A nanobody against a chemotaxis protein from Bacillota

The site on this Bacillota chemotaxis protein posed a problem of mixed chemistry. Its helices and loops set greasy side chains and small alanines among hydroxyls, amides and charged groups. A binder had to cover the nonpolar surface while giving any polar group it buried a partner in place of water. All structures and effects on binding described here came from a prediction model, so they were plausible estimates and not measurements.

The target sequence was: MTKEDQAFLDRITAYINKKSINSDPNQRATATTSQQIDKLKPIFMKIANEDGCEISDVLVRYMDLSSQAAAEKAAREQADTVDLGSLLKM

The starting nanobody was: QVQLAESGGGLVQPGGSLRLSCSASGGFSNFLNMGWYRQAPGKQRELVASIRLSSSGGTNYADSVKGRFTISRDNVEKRVYLEMNNLKPEDTAVYYCNALAFINYYWGQGTQVTVSS

The two are predicted to dock like this:
């Protein structure tokens, strides 16, 4: 992930935290994707205006980069979970 | 409400096979990523396998399960499977399904897998 991609994700994450979006467990359990997108529209609009693109472009980019970040985290956890005891028994 | 439901756990002898399934209920129809984690007694929860759902795919496996376990998805529904072959006693754990749905992570309640003679 590039520095620019990470900065993009960090900015939206900071907005989520600042606005306490889905901090309530009951809202998390019942919130639809459409409702979550609506809560992020202000930051998406701000980025779209700055970049000269559509809100939908920002949404697609966010979804792709979030999925990539989760996959990279999973790959890092994979490398950290090797059982040295099992390897030494081989 | 978004709820993940695991099924397919059980007791199996070493060398045996199981197929775990994870399905989603509630208001979410689109997940970006899904995966399987496991936790044995007295150990930290660890990744077993993960898959990207919103792109061309992409899988990750813990080194200890490579070649034995396969994660796959249902192309029509957001369901994920873990096929576990050549099971070993060290695979004994509670297996949890995990999913990323837009900005939220969700966890299942877990299914027990016990590999013992």
């Amino acid at each position: 992930m590039t520095k620019e991609d990470q900065a993009f994700l960090d900015r939206i994450t900071a907005y989520i935290n600042k606005k306490s979006i889905n901090s309530d467990p009951n809202q998390r359990a019942t919130a639809t994707t459409s409702q979550q997108i609506d809560k992020l529209k202000p930051i998406f609009m701000k980025i779209a205006n700055e970049d000269g693109c559509e809100i939908s472009d920002v949404l697609v980019r966010y979804m792709d980069l979030s999925s990539q970040a989760a996959a990279e985290k999973a790959a890092r956890e994979q490398a950290d979970t090797v059982d040295l005891g099992s390897l030494l028994k081989m | 409400q978004v709820q993940l439901a695991e099924s397919g756990g059980g007791l199996v002898q070493p060398g045996g096979s199981l197929r775990l399934s994870c399905s989603a209920s509630g208001g979410f129809s689109n997940f970006l990523n899904m995966g399987w984690y496991r936790q044995a007694p007295g150990k930290q929860r660890e990744l077993v396998a993960s898959i990207r759902l919103s792109s061309s795919g992409g899988t990750n496996y813990a080194d200890s399960v490579k070649g034995r376990f396969t994660i796959s998805r249902d192309n029509v529904e957001k369901r994920v499977y873990l096929e576990m072959n050549n099971l070993k006693p060290e695979d004994t754990a509670v297996y949890y399904c995990n999913a990323l749905a837009f900005i939220n992570y969700y966890w299942g309640q877990g299914t027990q897998v016990t590999v013992s003679s």

Residues were numbered sequentially along each chain, not by an antibody scheme. Each variant was made from the best design so far and compared with it, and every substitution was in the binder.

1. The first variant carried A101R in CDR3, and predicted binding was stronger. The alanine had only grazed the target's Q36, whereas the arginine made a hydrogen bond to the target's T33. Its long, flexible side chain probably brought a donor within reach of a partner that a methyl group could not use. R101 was carried forward.

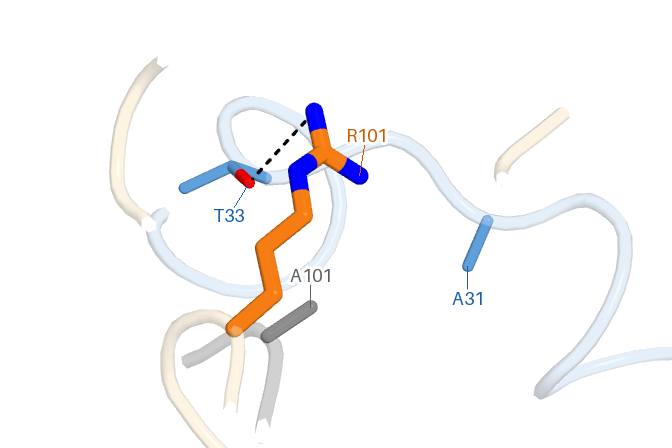
A101R is shown near the target's A31 and T33, with the old side chain in gray, the new one in orange and target residues in blue. Here and below, any dashes link polar atoms that lie close in one sampled model; the text goes by what most predictions agree on, which may be fewer bonds.

2. Y105H, also in CDR3, left predicted binding about the same. The tyrosine had rested against the target's L88. In a different pose, the histidine lay against the target's S66 and A70 and hydrogen-bonded to the S66 backbone. One set of contacts seemed to have been traded for another of similar worth, and Y105 stayed.

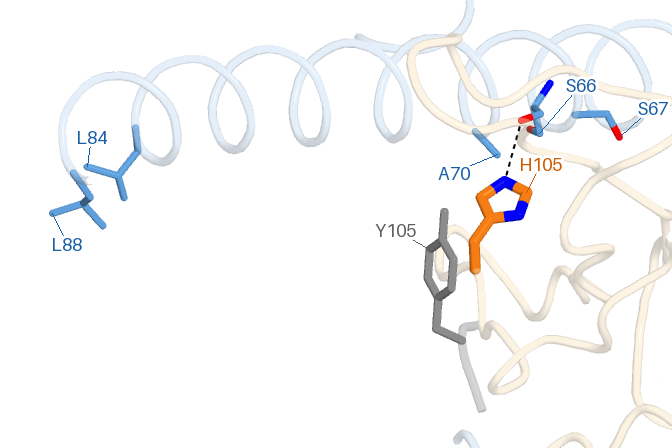
Y105H is shown with the target's S66, S67, A70, L84 and L88.

3. S54F in CDR2 was expected to help. The serine had made no lasting contact, but the phenylalanine settled against the target's M63 and D64, and the binder's W107 also came to touch the target's L87. Methionine is a good partner for an aromatic ring, so covering that nonpolar surface was a likely source of the gain. F54 joined the best design so far.

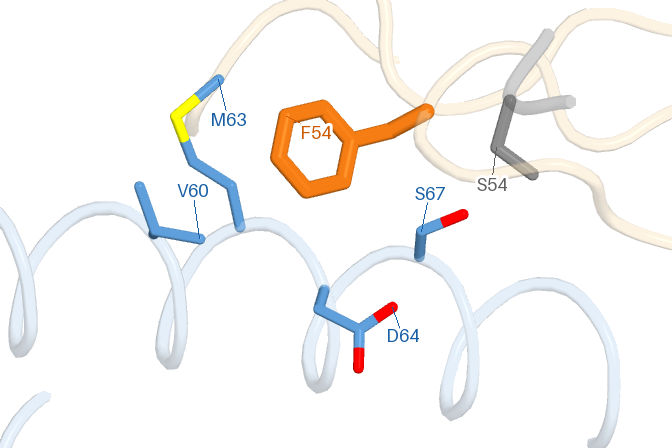
S54F is shown with the target's V60, M63, D64 and S67.

4. With R101N in CDR3, predicted binding was far weaker. The arginine had hydrogen-bonded to the target's T33, while the asparagine variant could not be placed reliably on the target. Asparagine is also a donor, but it is short and uncharged, so reach or charge may have mattered. That did not fully explain the size of the loss, since the start had managed with alanine. R101 was retained.

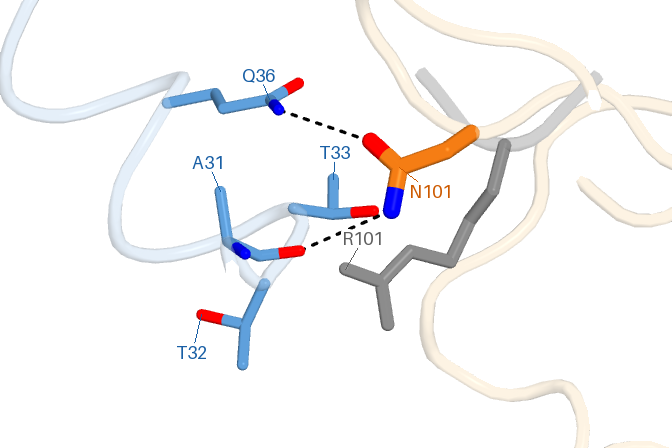
R101N is shown with the target's A31, T32, T33 and Q36.

5. This variant combined N30S in CDR1 with S55G in CDR2, and predicted binding became stronger. The binder's N30 had simply leaned on the target's T33, and the serine added a hydrogen bond to that contact. The glycine gave up the bond from S55 to the target's D64 and scarcely reached it. Elsewhere, the binder's F54 backbone bonded to the target's S67, and the binder's R45 met the target's L84, while W107 left the target's L87. A better hydroxyl partner or a more pliable CDR2 could have been responsible. Both substitutions were kept.

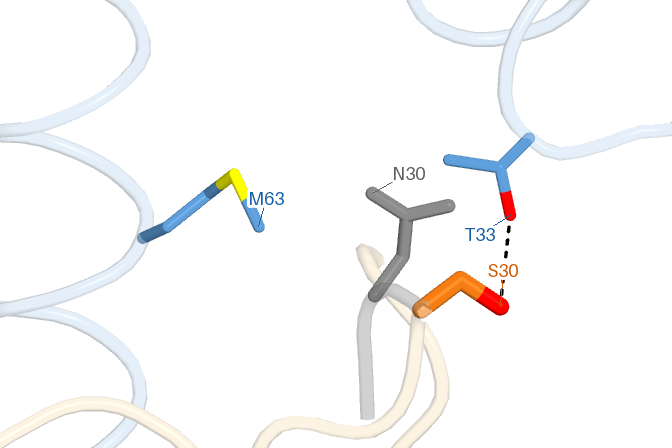
N30S is shown with the target's T33 and M63.

6. F54H in CDR2 was expected to hurt. Like phenylalanine, histidine lay against the target's M63 and D64 and kept the backbone hydrogen bond to the target's S67, so the contacts alone did not explain the loss. The smaller, more polar ring presumably gained less from burial beside methionine. F54 remained.

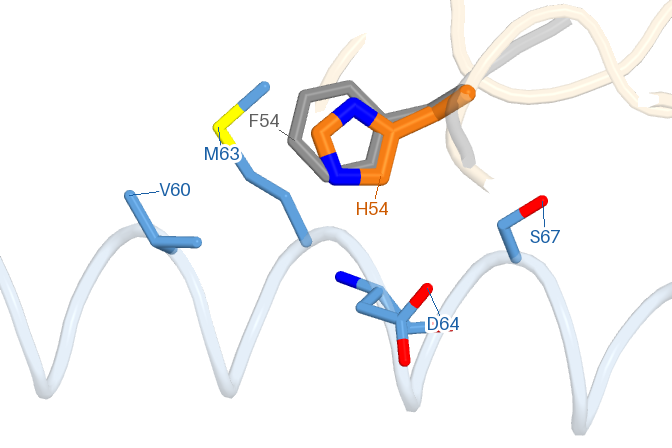
F54H is shown with the target's V60, M63, D64 and S67.

7. F54N in CDR2 and R101D in CDR3 together made predicted binding much weaker. Before the change, F54 had covered the target's M63 and D64, and R101 was by then bonding to the target's A31 backbone. Afterward, no dependable pose emerged. Asparagine offered little nonpolar surface, and aspartate could not donate a hydrogen bond as arginine did. Either change might have been enough, and neither was adopted.

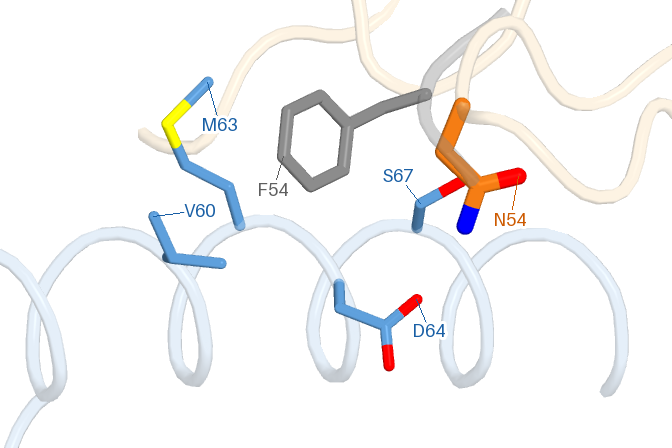
F54N is shown with the target's V60, M63, D64 and S67, with the variant laid onto the earlier design's pose.

8. Pairing N33L in CDR1 with Y105H in CDR3 made no real difference to predicted binding. The binder's N33 had hydrogen-bonded to the side chain and backbone of the target's S67, whereas leucine rested on the target's A70 and A71. Y105 had only brushed A70, and histidine found no consistent partner. Nonpolar contact with the alanines may have compensated for the lost bonds. The best design so far was unchanged.

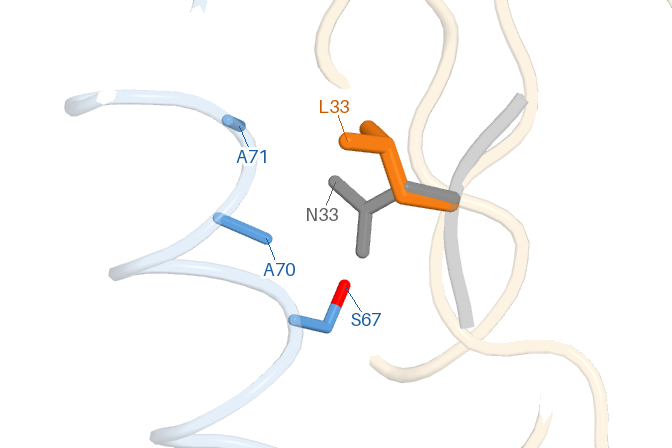
N33L is shown with the target's S67, A70 and A71.

9. N33L in CDR1, G58A in CDR2 and N104S in CDR3 came together, and predicted binding was stronger. Leucine again exchanged bonds to the target's S67 for contact with its A70 and A71. The binder's position 58 had no stable contact before or after. S104 preserved the asparagine's bond to the target's N22 and its contact with R28, and added a bond to the target's Q36. The binder's R45 lost the target's L84. The compact hydroxyl was a plausible contributor, but no variant isolated it. All three substitutions were carried forward.

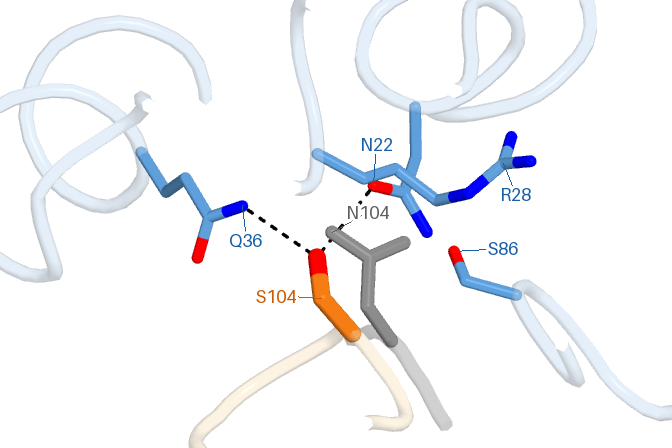
N104S is shown with the target's N22, R28, Q36 and S86.

10. L100K in CDR3 was expected to hurt badly. The leucine had made only glancing contact with the target's S66 and A70, and with lysine the model found no convincing arrangement of the complex. Such light contacts did not account for the loss. The charge may have been hard to bury, or the leucine may have supported the loop's shape. L100 stayed.

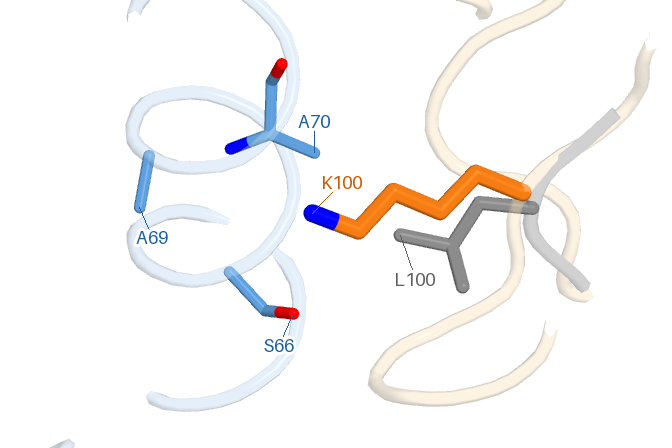
L100K is shown with the target's S66, A69 and A70, with the variant laid onto the earlier design's pose.

11. Predicted binding after L33R in CDR1 was far weaker. The leucine had covered the target's A70 and A71. In a shifted pose, the arginine instead formed a salt bridge with the target's D10 and a hydrogen bond with its T13. The binder's S30, L32 and L47 lost their packing against the target's T33, S67 and A74, respectively. The alanine patch probably could not accommodate a long, charged side chain, and a salt bridge elsewhere did not repay the disruption. L33 was retained.

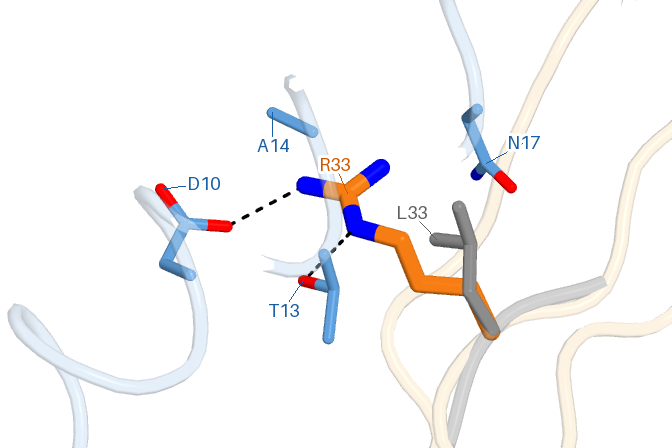
L33R is shown with the target's D10, T13, A14 and N17, with the old binder laid onto the new pose.

12. F102Y in CDR3 also made predicted binding much weaker. The phenylalanine had filled a pocket lined by the target's T33, Q36, I37, L40, F44, L59, Y62 and M63. Tyrosine kept T33, Q36, I37 and M63 but lost the rest, and the binder's I103 came away from the target's Q36. The added hydroxyl apparently found neither room nor a partner in the greasy interior, which would have kept the ring from seating fully. F102 stayed.

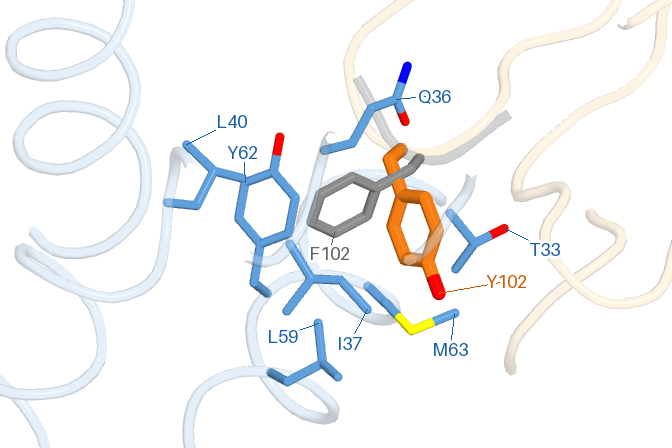
F102Y is shown with the target's T33, Q36, I37, L40, L59, Y62 and M63.

13. The CDR2 pair F54Y and G55D was expected to hurt severely. F54 had been lying across the target's V60, M63 and D64, with G55 just skimming D64, but the variant's position on the target was left uncertain. The tyrosine hydroxyl may have suited the nonpolar patch poorly, and the aspartate may have been repelled by D64. These effects could not be separated, and both substitutions were dropped.

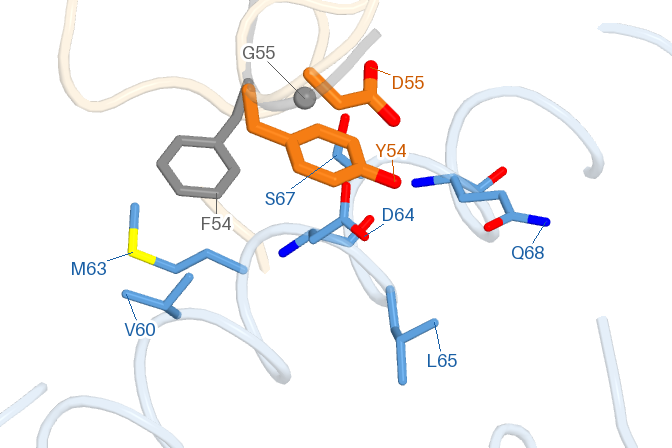
F54Y and G55D are shown with the target's V60, M63, D64, L65, S67 and Q68, with the variant laid onto the earlier design's pose.

14. L33I in CDR1 left predicted binding essentially level. Isoleucine covered the target's A70 and A71 just as leucine had. The patch seemed indifferent to where a nonpolar side chain of this size branched, and L33 remained.

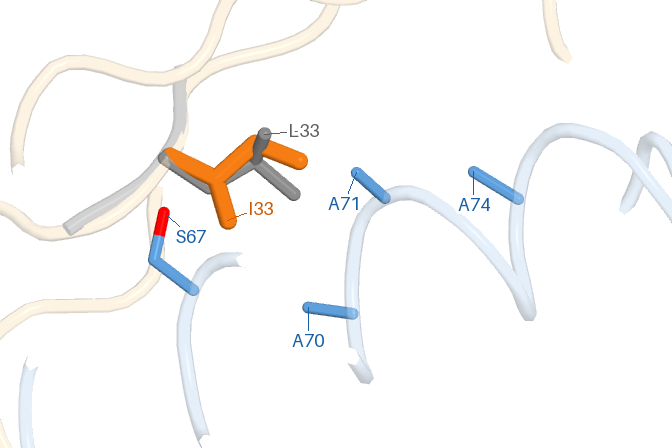
L33I is shown with the target's S67, A70, A71 and A74.

15. With I103Y in CDR3, predicted binding hardly changed. The isoleucine had touched the target's N22, Q36 and Y62. Tyrosine kept the first two and the backbone bond to N22, and it exchanged Y62 for the target's I16, I21 and L40. The binder's V2 and R101 gained contacts too, but F102 lost the target's T33. The larger ring may have gained surface at some cost to its neighbor's fit, and it was not kept.

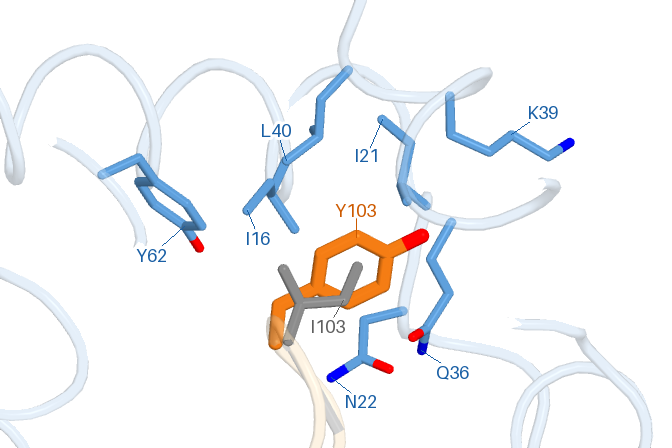
I103Y is shown with the target's I16, I21, N22, Q36, K39, L40 and Y62.

16. I103L in CDR3 was expected neither to help nor to hurt appreciably. Leucine kept isoleucine's neighbors, added the target's L40, and moved its backbone bond from the target's N22 to Q36. Meanwhile, the binder's F102 lost the target's F44, and Y106 lost its bond to the target's R28 backbone. Gains and losses again appeared to balance, so I103 stayed.

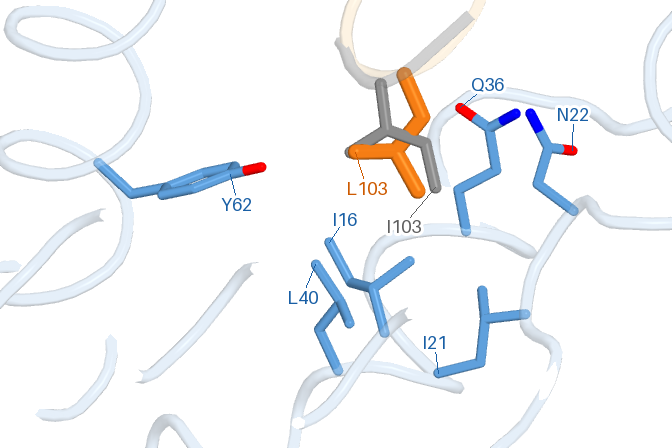
I103L is shown with the target's I16, I21, N22, Q36, L40 and Y62.

17. S30E in CDR1 came with R52H in CDR2, and predicted binding was far weaker. The glutamate still bonded to the target's T33, as serine had, and also touched its T32. R52 had formed a salt bridge with the target's D64, bonded to its backbone and to S67, and lain along Q68 and A71. Histidine managed only a hydrogen bond to D64 and contact with the target's V60. The pose shifted, and although the binder's Y37 reached the target's S67 and A71, the binder's L32 and L33 lost S67 and A70, respectively. Losing arginine's charge and reach was a likely cause, though not an isolated one. Neither substitution was kept.

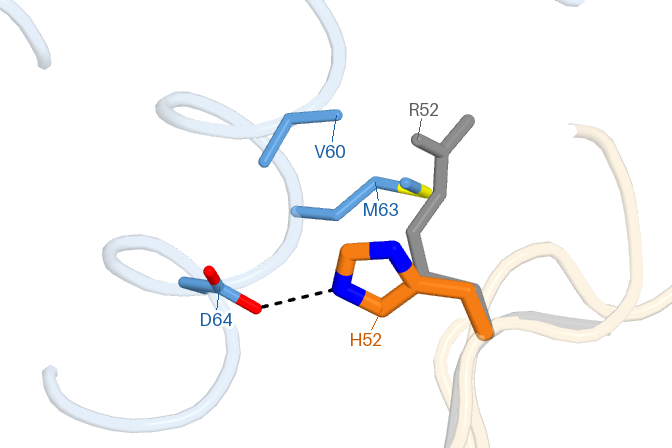
R52H is shown with the target's V60, M63 and D64, with the old binder laid onto the new pose.

18. G55I in CDR2 had little effect on predicted binding. Isoleucine rested against the target's D64, which glycine had hardly reached. The binder's A62 gained contact with the target's Q78, but F54 lost its backbone bond to the target's S67. The position evidently had room for bulk without a net benefit, and G55 remained.

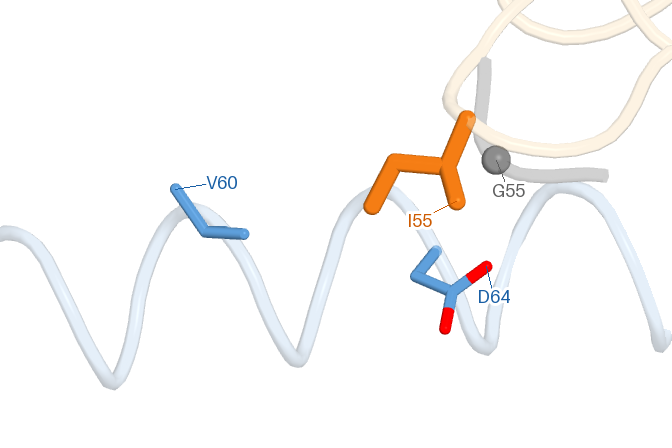
G55I is shown with the target's V60 and D64.

The best design overall was the ninth variant, which carried N30S, N33L, S54F, S55G, G58A, A101R and N104S. Its predicted binding was far stronger than that of the start, and its interface was modelled with confidence.

Its sequence was: QVQLAESGGGLVQPGGSLRLSCSASGGFSSFLLMGWYRQAPGKQRELVASIRLFGSGATNYADSVKGRFTISRDNVEKRVYLEMNNLKPEDTAVYYCNALRFISYYWGQGTQVTVSS

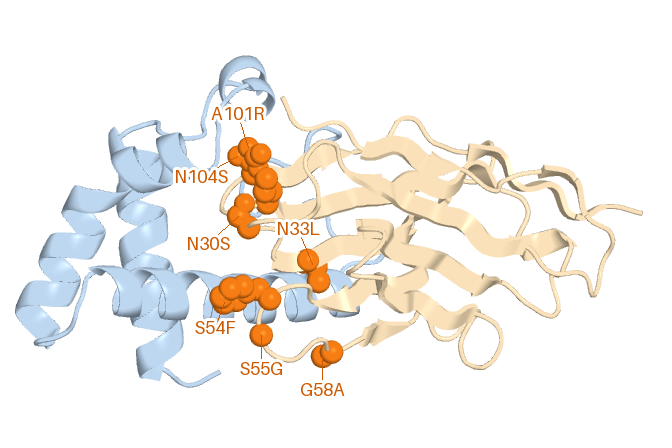
The whole final complex is shown with the target in pale blue, the binder in pale orange and the side chains that differ from the start as orange spheres.

For this target, the predictions favored nonpolar anchors with well-placed hydrogen bonds around them. The binder's position 102 called for phenylalanine in the pocket around the target's I37, L40, F44 and L59. Position 54 did best with another phenylalanine, over the target's V60 and M63. Leucine and isoleucine served equally at the binder's position 33, facing the target's A70 and A71, while position 103 accepted isoleucine, leucine or tyrosine.

Among polar contacts, the predictions favored arginine at the binder's position 101, near the target's A31 and T33. The best design also used R52 against the target's D64 and S67, S30 against its T33, and S104 against its N22 and Q36, although these three binder positions were changed only in combinations.

The predictions argued against a hydroxyl on the ring at binder position 102, histidine at 54, asparagine at 101, arginine at 33 and lysine at 100, and less certainly against an acid near the target's D64. Added contacts tended to go unrewarded when they came at the expense of those already holding the interface together.